Mutating a minibinder against heat shock protein HspQ

The starting design is a 69-residue minibinder that sets a helix and three strands against HspQ, a heat shock protein from Alphaproteobacteria.

Target sequence: MKHHTAKFSIGQVVKHRIYPFRGVIFDVDPTFSNTEEWWQAIPEDRRPSKDQPFYHLYAENADSEYVAYVSEQNLVPDTSGDPVRHPQVDETFERDNDGLYHMRRSHRN

Starting design: QKPWDGDPELKEIAEKFERMSEKTEYIVEEFEIKVLPPPPGYENHYALLILLKVDGEWYVFFTPVRKKQ

Structure prediction before any mutation:
Amino acid sequence: MKHHTAKFSIGQVVKHRIYPFRGVIFDVDPTFSNTEEWWQAIPEDRRPSKDQPFYHLYAENADSEYVAYVSEQNLVPDTSGDPVRHPQVDETFERDNDGLYHMRRSHRN
Amino acid sequence: QKPWDGDPELKEIAEKFERMSEKTEYIVEEFEIKVLPPPPGYENHYALLILLKVDGEWYVFFTPVRKKQ
Repeated sequence: MKHHTAKFSIGQVVKHRIYPFRGVIFDVDPTFSNTEEWWQAIPEDRRPSKDQPFYHLYAENADSEYVAYVSEQNLVPDTSGDPVRHPQVDETFERDNDGLYHMRRSHRN
Repeated sequence: QKPWDGDPELKEIAEKFERMSEKTEYIVEEFEIKVLPPPPGYENHYALLILLKVDGEWYVFFTPVRKKQ
């Protein structure tokens, strides 16, 4: 099913379509996989599709670094080529010549 | 009235997210933060839902933010 096939992968740099942050994907859920309480907190008329990939990001903006959990429909590739400066990125990943991050062997489970 | 009244750490976090919404290239019509129970494994975190309305459409994301204590 195309809506279950992840468009992005672990180590890819993405940015939010509207809110000004970018990040490195460190985990992927094929469908929304957080708690039902989190889902119900989104007003019904504002919900993304639950039946799409949701991504865990080590994210940054000009002011701060944080983890973000974001639906696929709200992400686009970040084509800037700039490194992501989140402290967990350097600890978790090595960056290749194409700008893709690869998880370090010490962090693989 | 706000979920972070009485919690200066949470207030600072919330204000950073709101300030950043003002730096987007879009006109943000509405901006809201909801504080959620942290999911299992994140008990030492605030759990935030960020909602913003741009050009009549809503966009959301979630962010767990580690507590300093």

All structures and binding changes here are computed predictions, not experimental observations.

The binder's first helix lies against the target loop carrying I18 and Y19. Its first two strands meet the target's helical W38 and A41 and the loop that follows, and its third strand runs along target V67 to V70. Each variant is made from the best design so far, the incumbent, and is carried forward only if it improves on it.

The first variant combines M20I and L49W. The binder's helical M20 touches target Y19, P20, N61 and D63, and its second-strand L49 touches target A41 and I42. The predicted verdict is greatly reduced binding. I20 keeps the same partners, while W49 loses A41 and hydrogen-bonds to the target's W38 backbone. Neighboring contacts shift, suggesting that tryptophan crowds the site, though either mutation could be responsible.

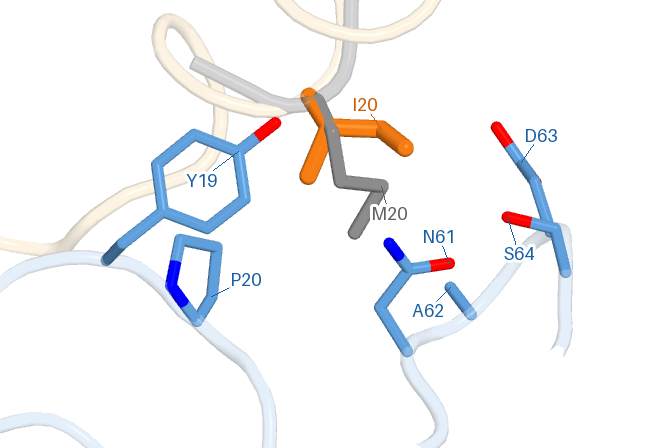
M20I beside target Y19, P20, N61 and D63, with the old side chain gray, the new one orange and target residues blue. Here and below, any dashes link polar atoms that lie close in one sampled model; the description keeps to bonds found in a majority of the models.

F61M changes a third-strand residue that rests against target Y19, F21 and V70. Compared with the incumbent, it is predicted to reduce affinity sharply. Methionine keeps Y19 and F21 but misses V70, and binder P37 and A47 lose target W38. A flexible chain probably fills this hydrophobic site less well than a flat ring.

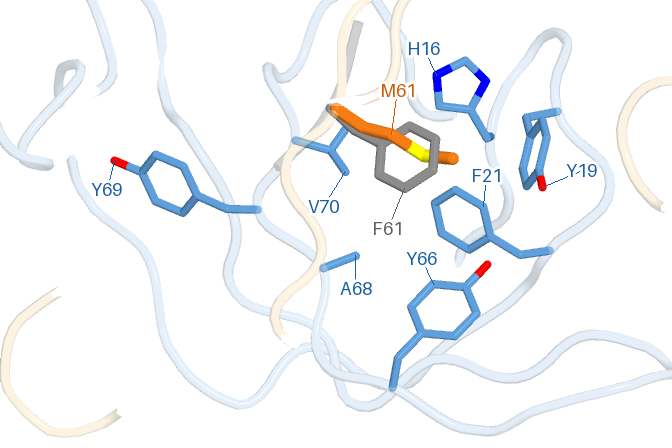
F61M among target Y19, F21 and V70.

Next come K34L and F62R. The binder's first-strand K34 hydrogen-bonds to the target's A41 backbone. Its third-strand F62 contacts target F32, W38, I42 and Y69, and pairs backbones with Y69. The variant is modelled as a severely compromised binder. It has no reliable placement, so its contacts cannot be read. Burying a charge among hydrophobic residues is a plausible cause, but K34L may contribute.

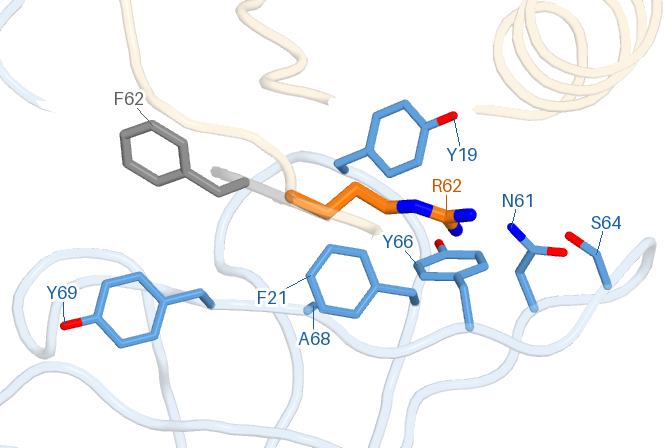
F62R, with the variant overlaid on the earlier design's pose, near target Y66, A68 and Y69.

F31W enlarges a first-strand residue that only grazes target Y19. The variant's predicted grip is looser than before. Tryptophan finds no stable target contact, and binder L52 loses target I18, so the larger ring may disturb its neighbors while adding nothing.

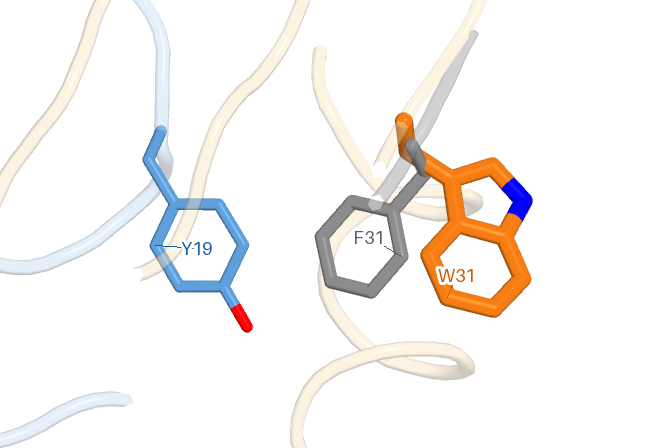
F31W shown with target Y19.

F62D replaces the binder ring lodged among target F32, W38, I42 and Y69. Judged against the incumbent, its computed hold is far looser. Aspartate keeps W38, Y69 and the backbone pairing, and hydrogen-bonds to target N34, but loses F32 and I42. The new bond apparently cannot repay the lost hydrophobic packing and the cost of shielding a charge from water.

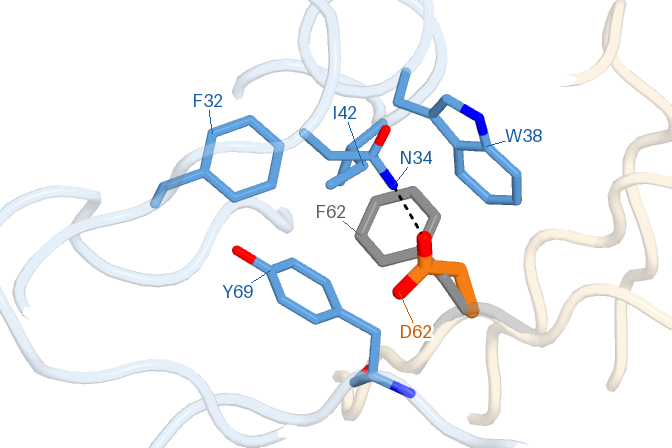
F62D among target F32, N34, W38, I42 and Y69.

Consider F17Y, at a binder helix position that touches target Y19 and Y66 and makes a backbone hydrogen bond with Y19. Relative to the incumbent, predicted affinity is lowered. Tyrosine retains all these interactions, so the contacts do not explain the loss.

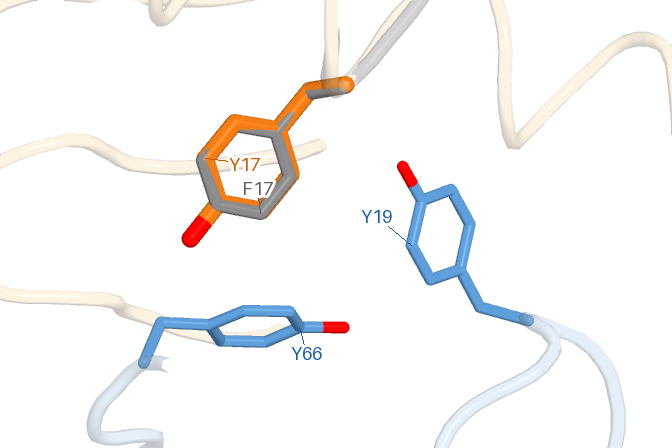
F17Y beside target Y19 and Y66.

F61Y adds a hydroxyl to the binder ring that meets target Y19, F21 and V70. The computed verdict is much weaker binding. As with methionine, the V70 contact disappears. The site seems to need both the shape and the nonpolar character of phenylalanine.

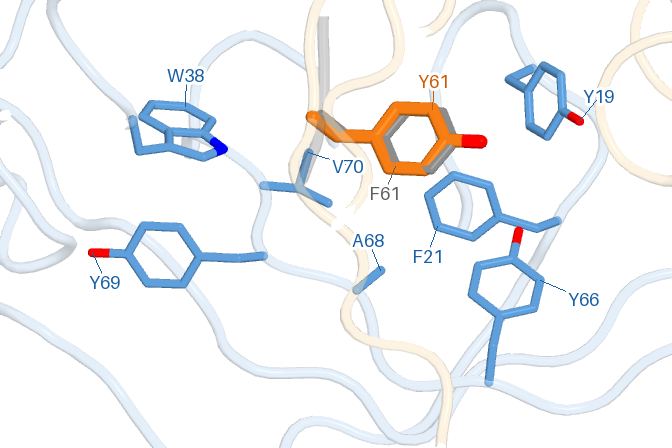
F61Y among target Y19, F21 and V70.

K34R exchanges the binder lysine that bonds to the target's A41 backbone. The mutation is predicted to leave affinity about the same. Arginine keeps that bond and reaches target P43, while binder F31 settles against target Y19. Either long, positive hydrogen-bond donor appears to serve, and K34 stays.

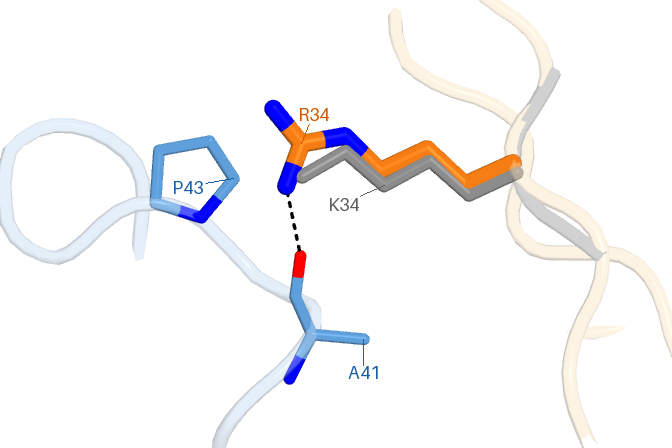
K34R beside target A41 and P43.

L51Q and T63V are tried together. The binder's second-strand L51 touches target P43, and its third-strand T63 hydrogen-bonds to the target's V67 backbone. In the prediction, this variant behaves as an improved binder. Q51 now hydrogen-bonds to target R46, and V63 leans on target Y66. Binder F31, P39 and V60 also gain target Y19, T35 and R46, respectively. An amide plausibly suits the arginine, and valine the aromatic ring, but their contributions cannot be separated. Both mutations enter the incumbent.

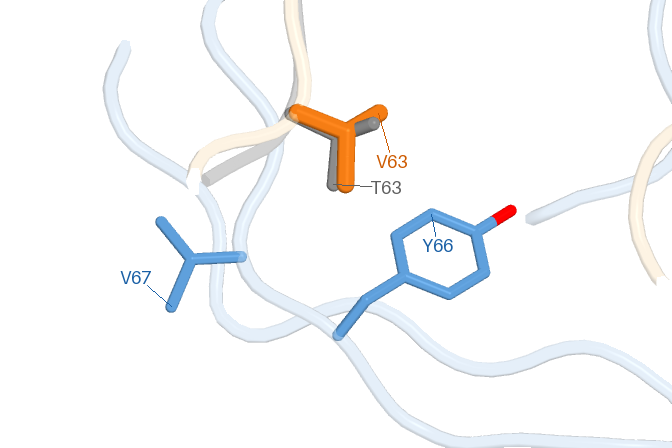
T63V beside target Y66 and V67.

L36Y alters a first-strand residue lying against target W38 and A41. The variant's modelled grip is looser than the incumbent's. Tyrosine keeps both partners, but binder L49 loses target A41 and binder V60 loses target I42. The extra bulk may lift nearby side chains off the target.

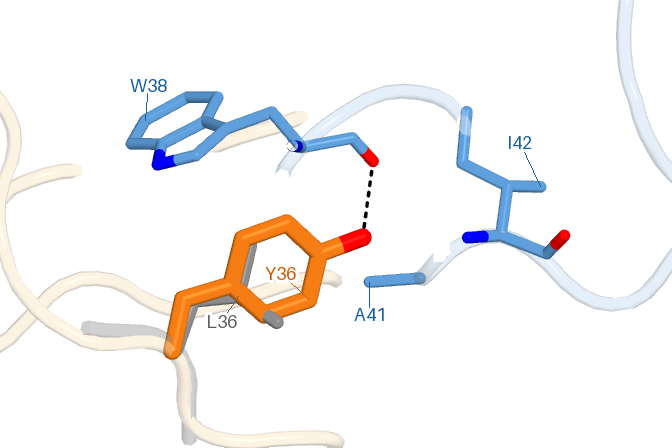
L36Y near target W38, A41 and I42.

Y59F removes the hydroxyl from a third-strand residue that touches target I18. Against the incumbent, the expected hold is neither appreciably firmer nor looser. F59 adds target H16 and R17, and binder E57 forms a salt bridge with R17, but binder P39 and V60 lose target T35 and R46. Gains and losses may cancel, and Y59 stays.

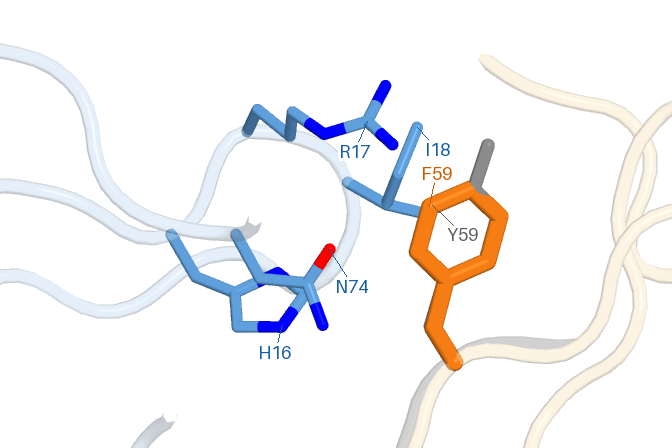
Y59F near target H16, R17 and I18.

Consider F17H with V63L. Binder F17 touches target Y19 and Y66, and binder V63 also touches Y66. Predicted affinity falls far below the incumbent's. Histidine adds a hydrogen bond to Y19 and leucine reaches target A68, yet target D63 loses its contact with binder M20 and a salt bridge with binder K23. The binder helix may sit less well, through either mutation.

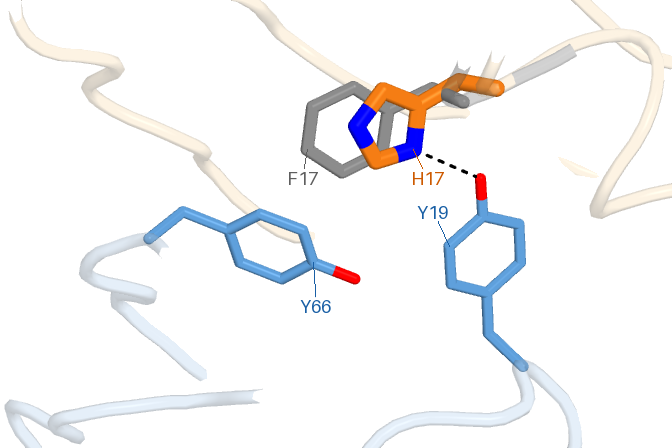
F17H beside target Y19 and Y66.

L49A and Q51A shorten two second-strand side chains, the first touching target A41 and I42 and the second bonding to target R46. The predicted verdict is reduced binding. A49 has no persistent target contact, and A51 only brushes R46. Alanine is probably too short at one or both positions.

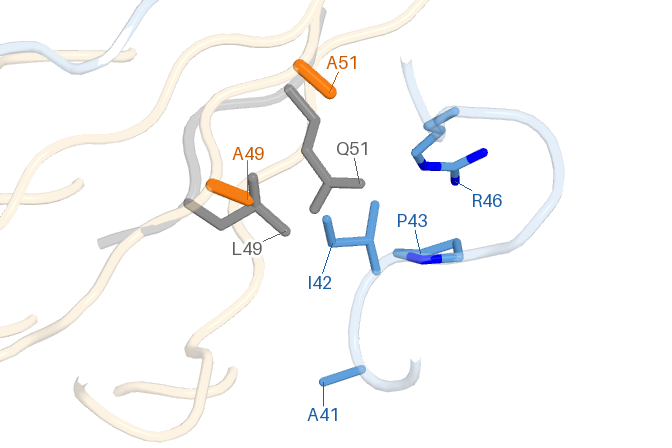
L49A and Q51A near target A41, I42, P43 and R46.

V60W changes a third-strand residue seated against target I42, R46 and P48. Compared with the incumbent, it is predicted to reduce affinity greatly. Tryptophan gives up R46, reaches target F54 and S71, and makes a backbone hydrogen bond with target N74. These added contacts do not explain the drop, though the ring may be too large to fit without strain.

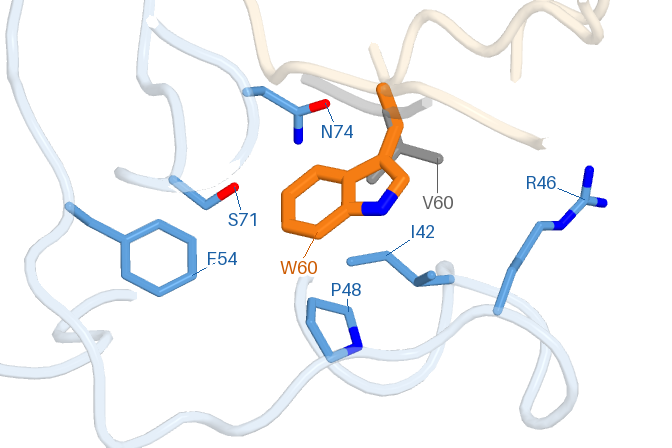
V60W among target I42, R46, P48, F54, S71 and N74.

S21Y comes with L49Y. The binder's helical S21 lies just within reach of target Y19, while its L49 rests on target A41 and I42. The variant is modelled as a badly compromised binder. Y21 now presses against Y19. Y49 keeps I42, trades A41 for target P43 and bonds to the target's R46 backbone, while binder V60 loses R46. This echoes L49W and suggests that large rings fit poorly here, although neither is tested alone.

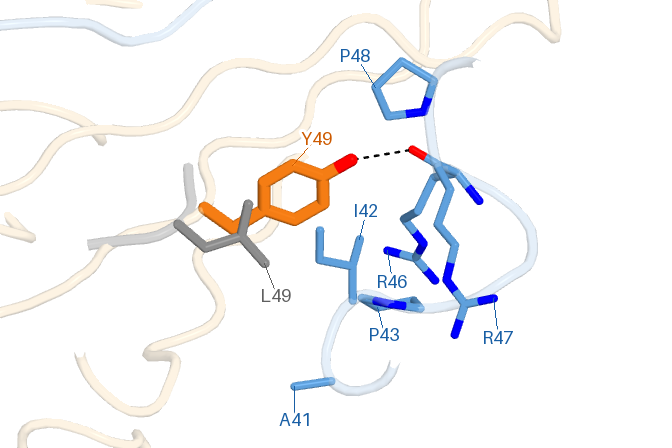
L49Y near target A41, I42, P43 and R46.

L52K and Y59L change two binder strand residues that touch target I18, with L52 also meeting target Y19. The computed grip is much looser than before. K52 keeps only Y19, L59 adds target H16, and binder F17 loses both its packing and its hydrogen bond with Y19. A salt bridge from binder E57 to target R17 does not compensate. Lysine's charge may disrupt this hydrophobic cluster, but Y59L could share the blame.

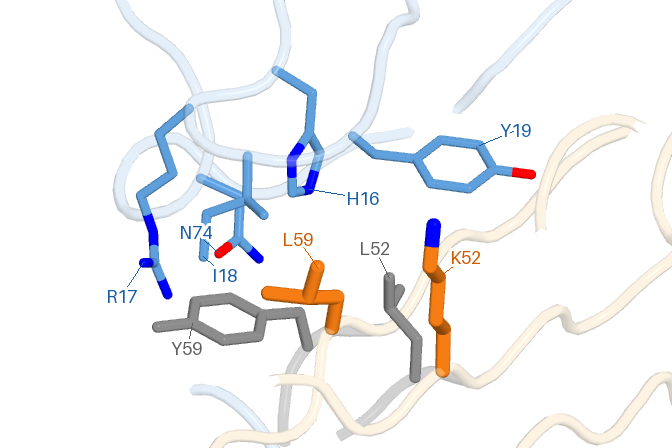
Y59L and L52K near target H16, R17, I18 and Y19.

V54L and V63I each lengthen a binder valine, one on the second strand against target I18 and one on the third against target Y66. Judged against the incumbent, the predicted hold is looser. Both keep their partners and I63 adds target A68, but binder L52 loses target Y19. One or both sites may already be comfortably filled by valine.

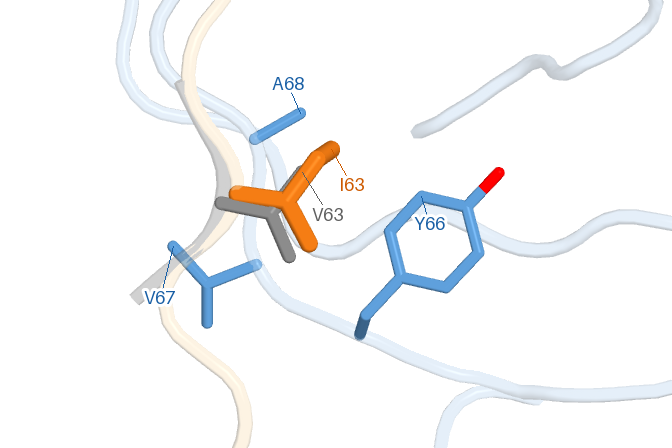
V63I beside target Y66, V67 and A68.

Consider P64L, at a third-strand position that in the incumbent touches target W38 and V67. Predicted affinity is raised. Leucine keeps both partners and gains a backbone-to-backbone hydrogen bond with V67, although binder K23 and P39 lose target D63 and T35. Proline has no backbone NH to donate, so replacing it probably lets the strand pairing extend. The mutation joins the incumbent.

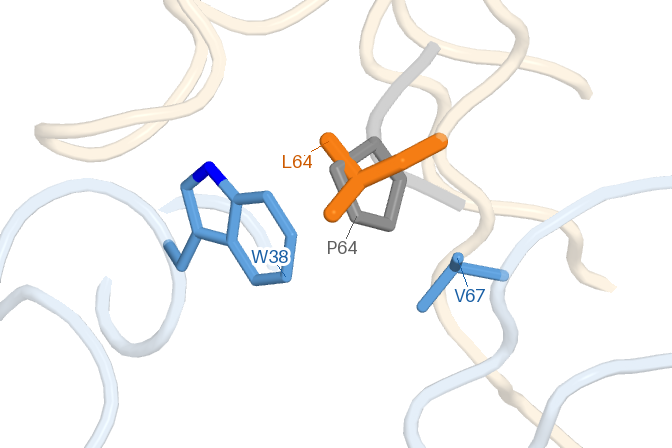
P64L beside target W38 and V67.

The best design overall carries L51Q, T63V and P64L. It is predicted to bind far better than the starting design, with a confidently modelled interface.

Final design: QKPWDGDPELKEIAEKFERMSEKTEYIVEEFEIKVLPPPPGYENHYALLIQLKVDGEWYVFFVLVRKKQ

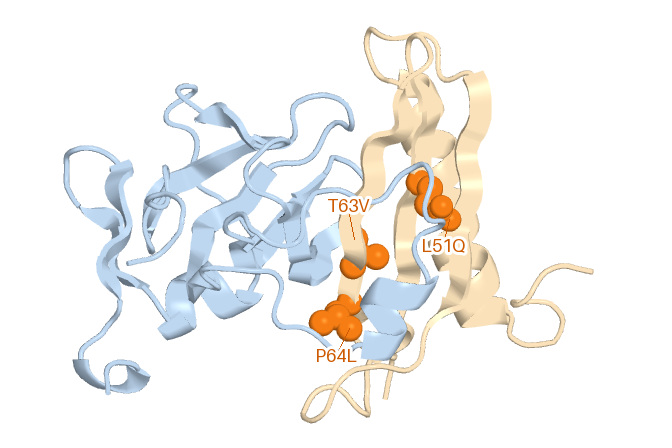
The final complex, with the target pale blue, the binder pale orange and side chains that differ from the start as orange spheres.

The predictions favor a binder whose third strand pairs with the target backbone at V67 and Y69 and presents well-fitted nonpolar side chains. Binder F61, against target Y19, F21 and V70, and binder F62, against target F32, W38, I42 and Y69, are the clearest anchors. Around them, the favored binder has valine at 60 and 63, and leucine at 64, which supplies a backbone donor. It keeps phenylalanine at 17 and 31 and, with less certainty where mutations come in pairs, leucine at 36, 49 and 52 and valine at 54. Polar side chains suit binder position 51, where glutamine meets target R46, and position 34, where lysine or arginine reaches the target's A41 backbone.

The predictions disfavor charge in the hydrophobic patches, hydroxyls on the binder's rings at 17 and 61, and large aromatics in place of its aliphatic residues at 36, 60 and probably 49. On this target, extra contacts appear to matter less than a side chain that fits without displacing its neighbors.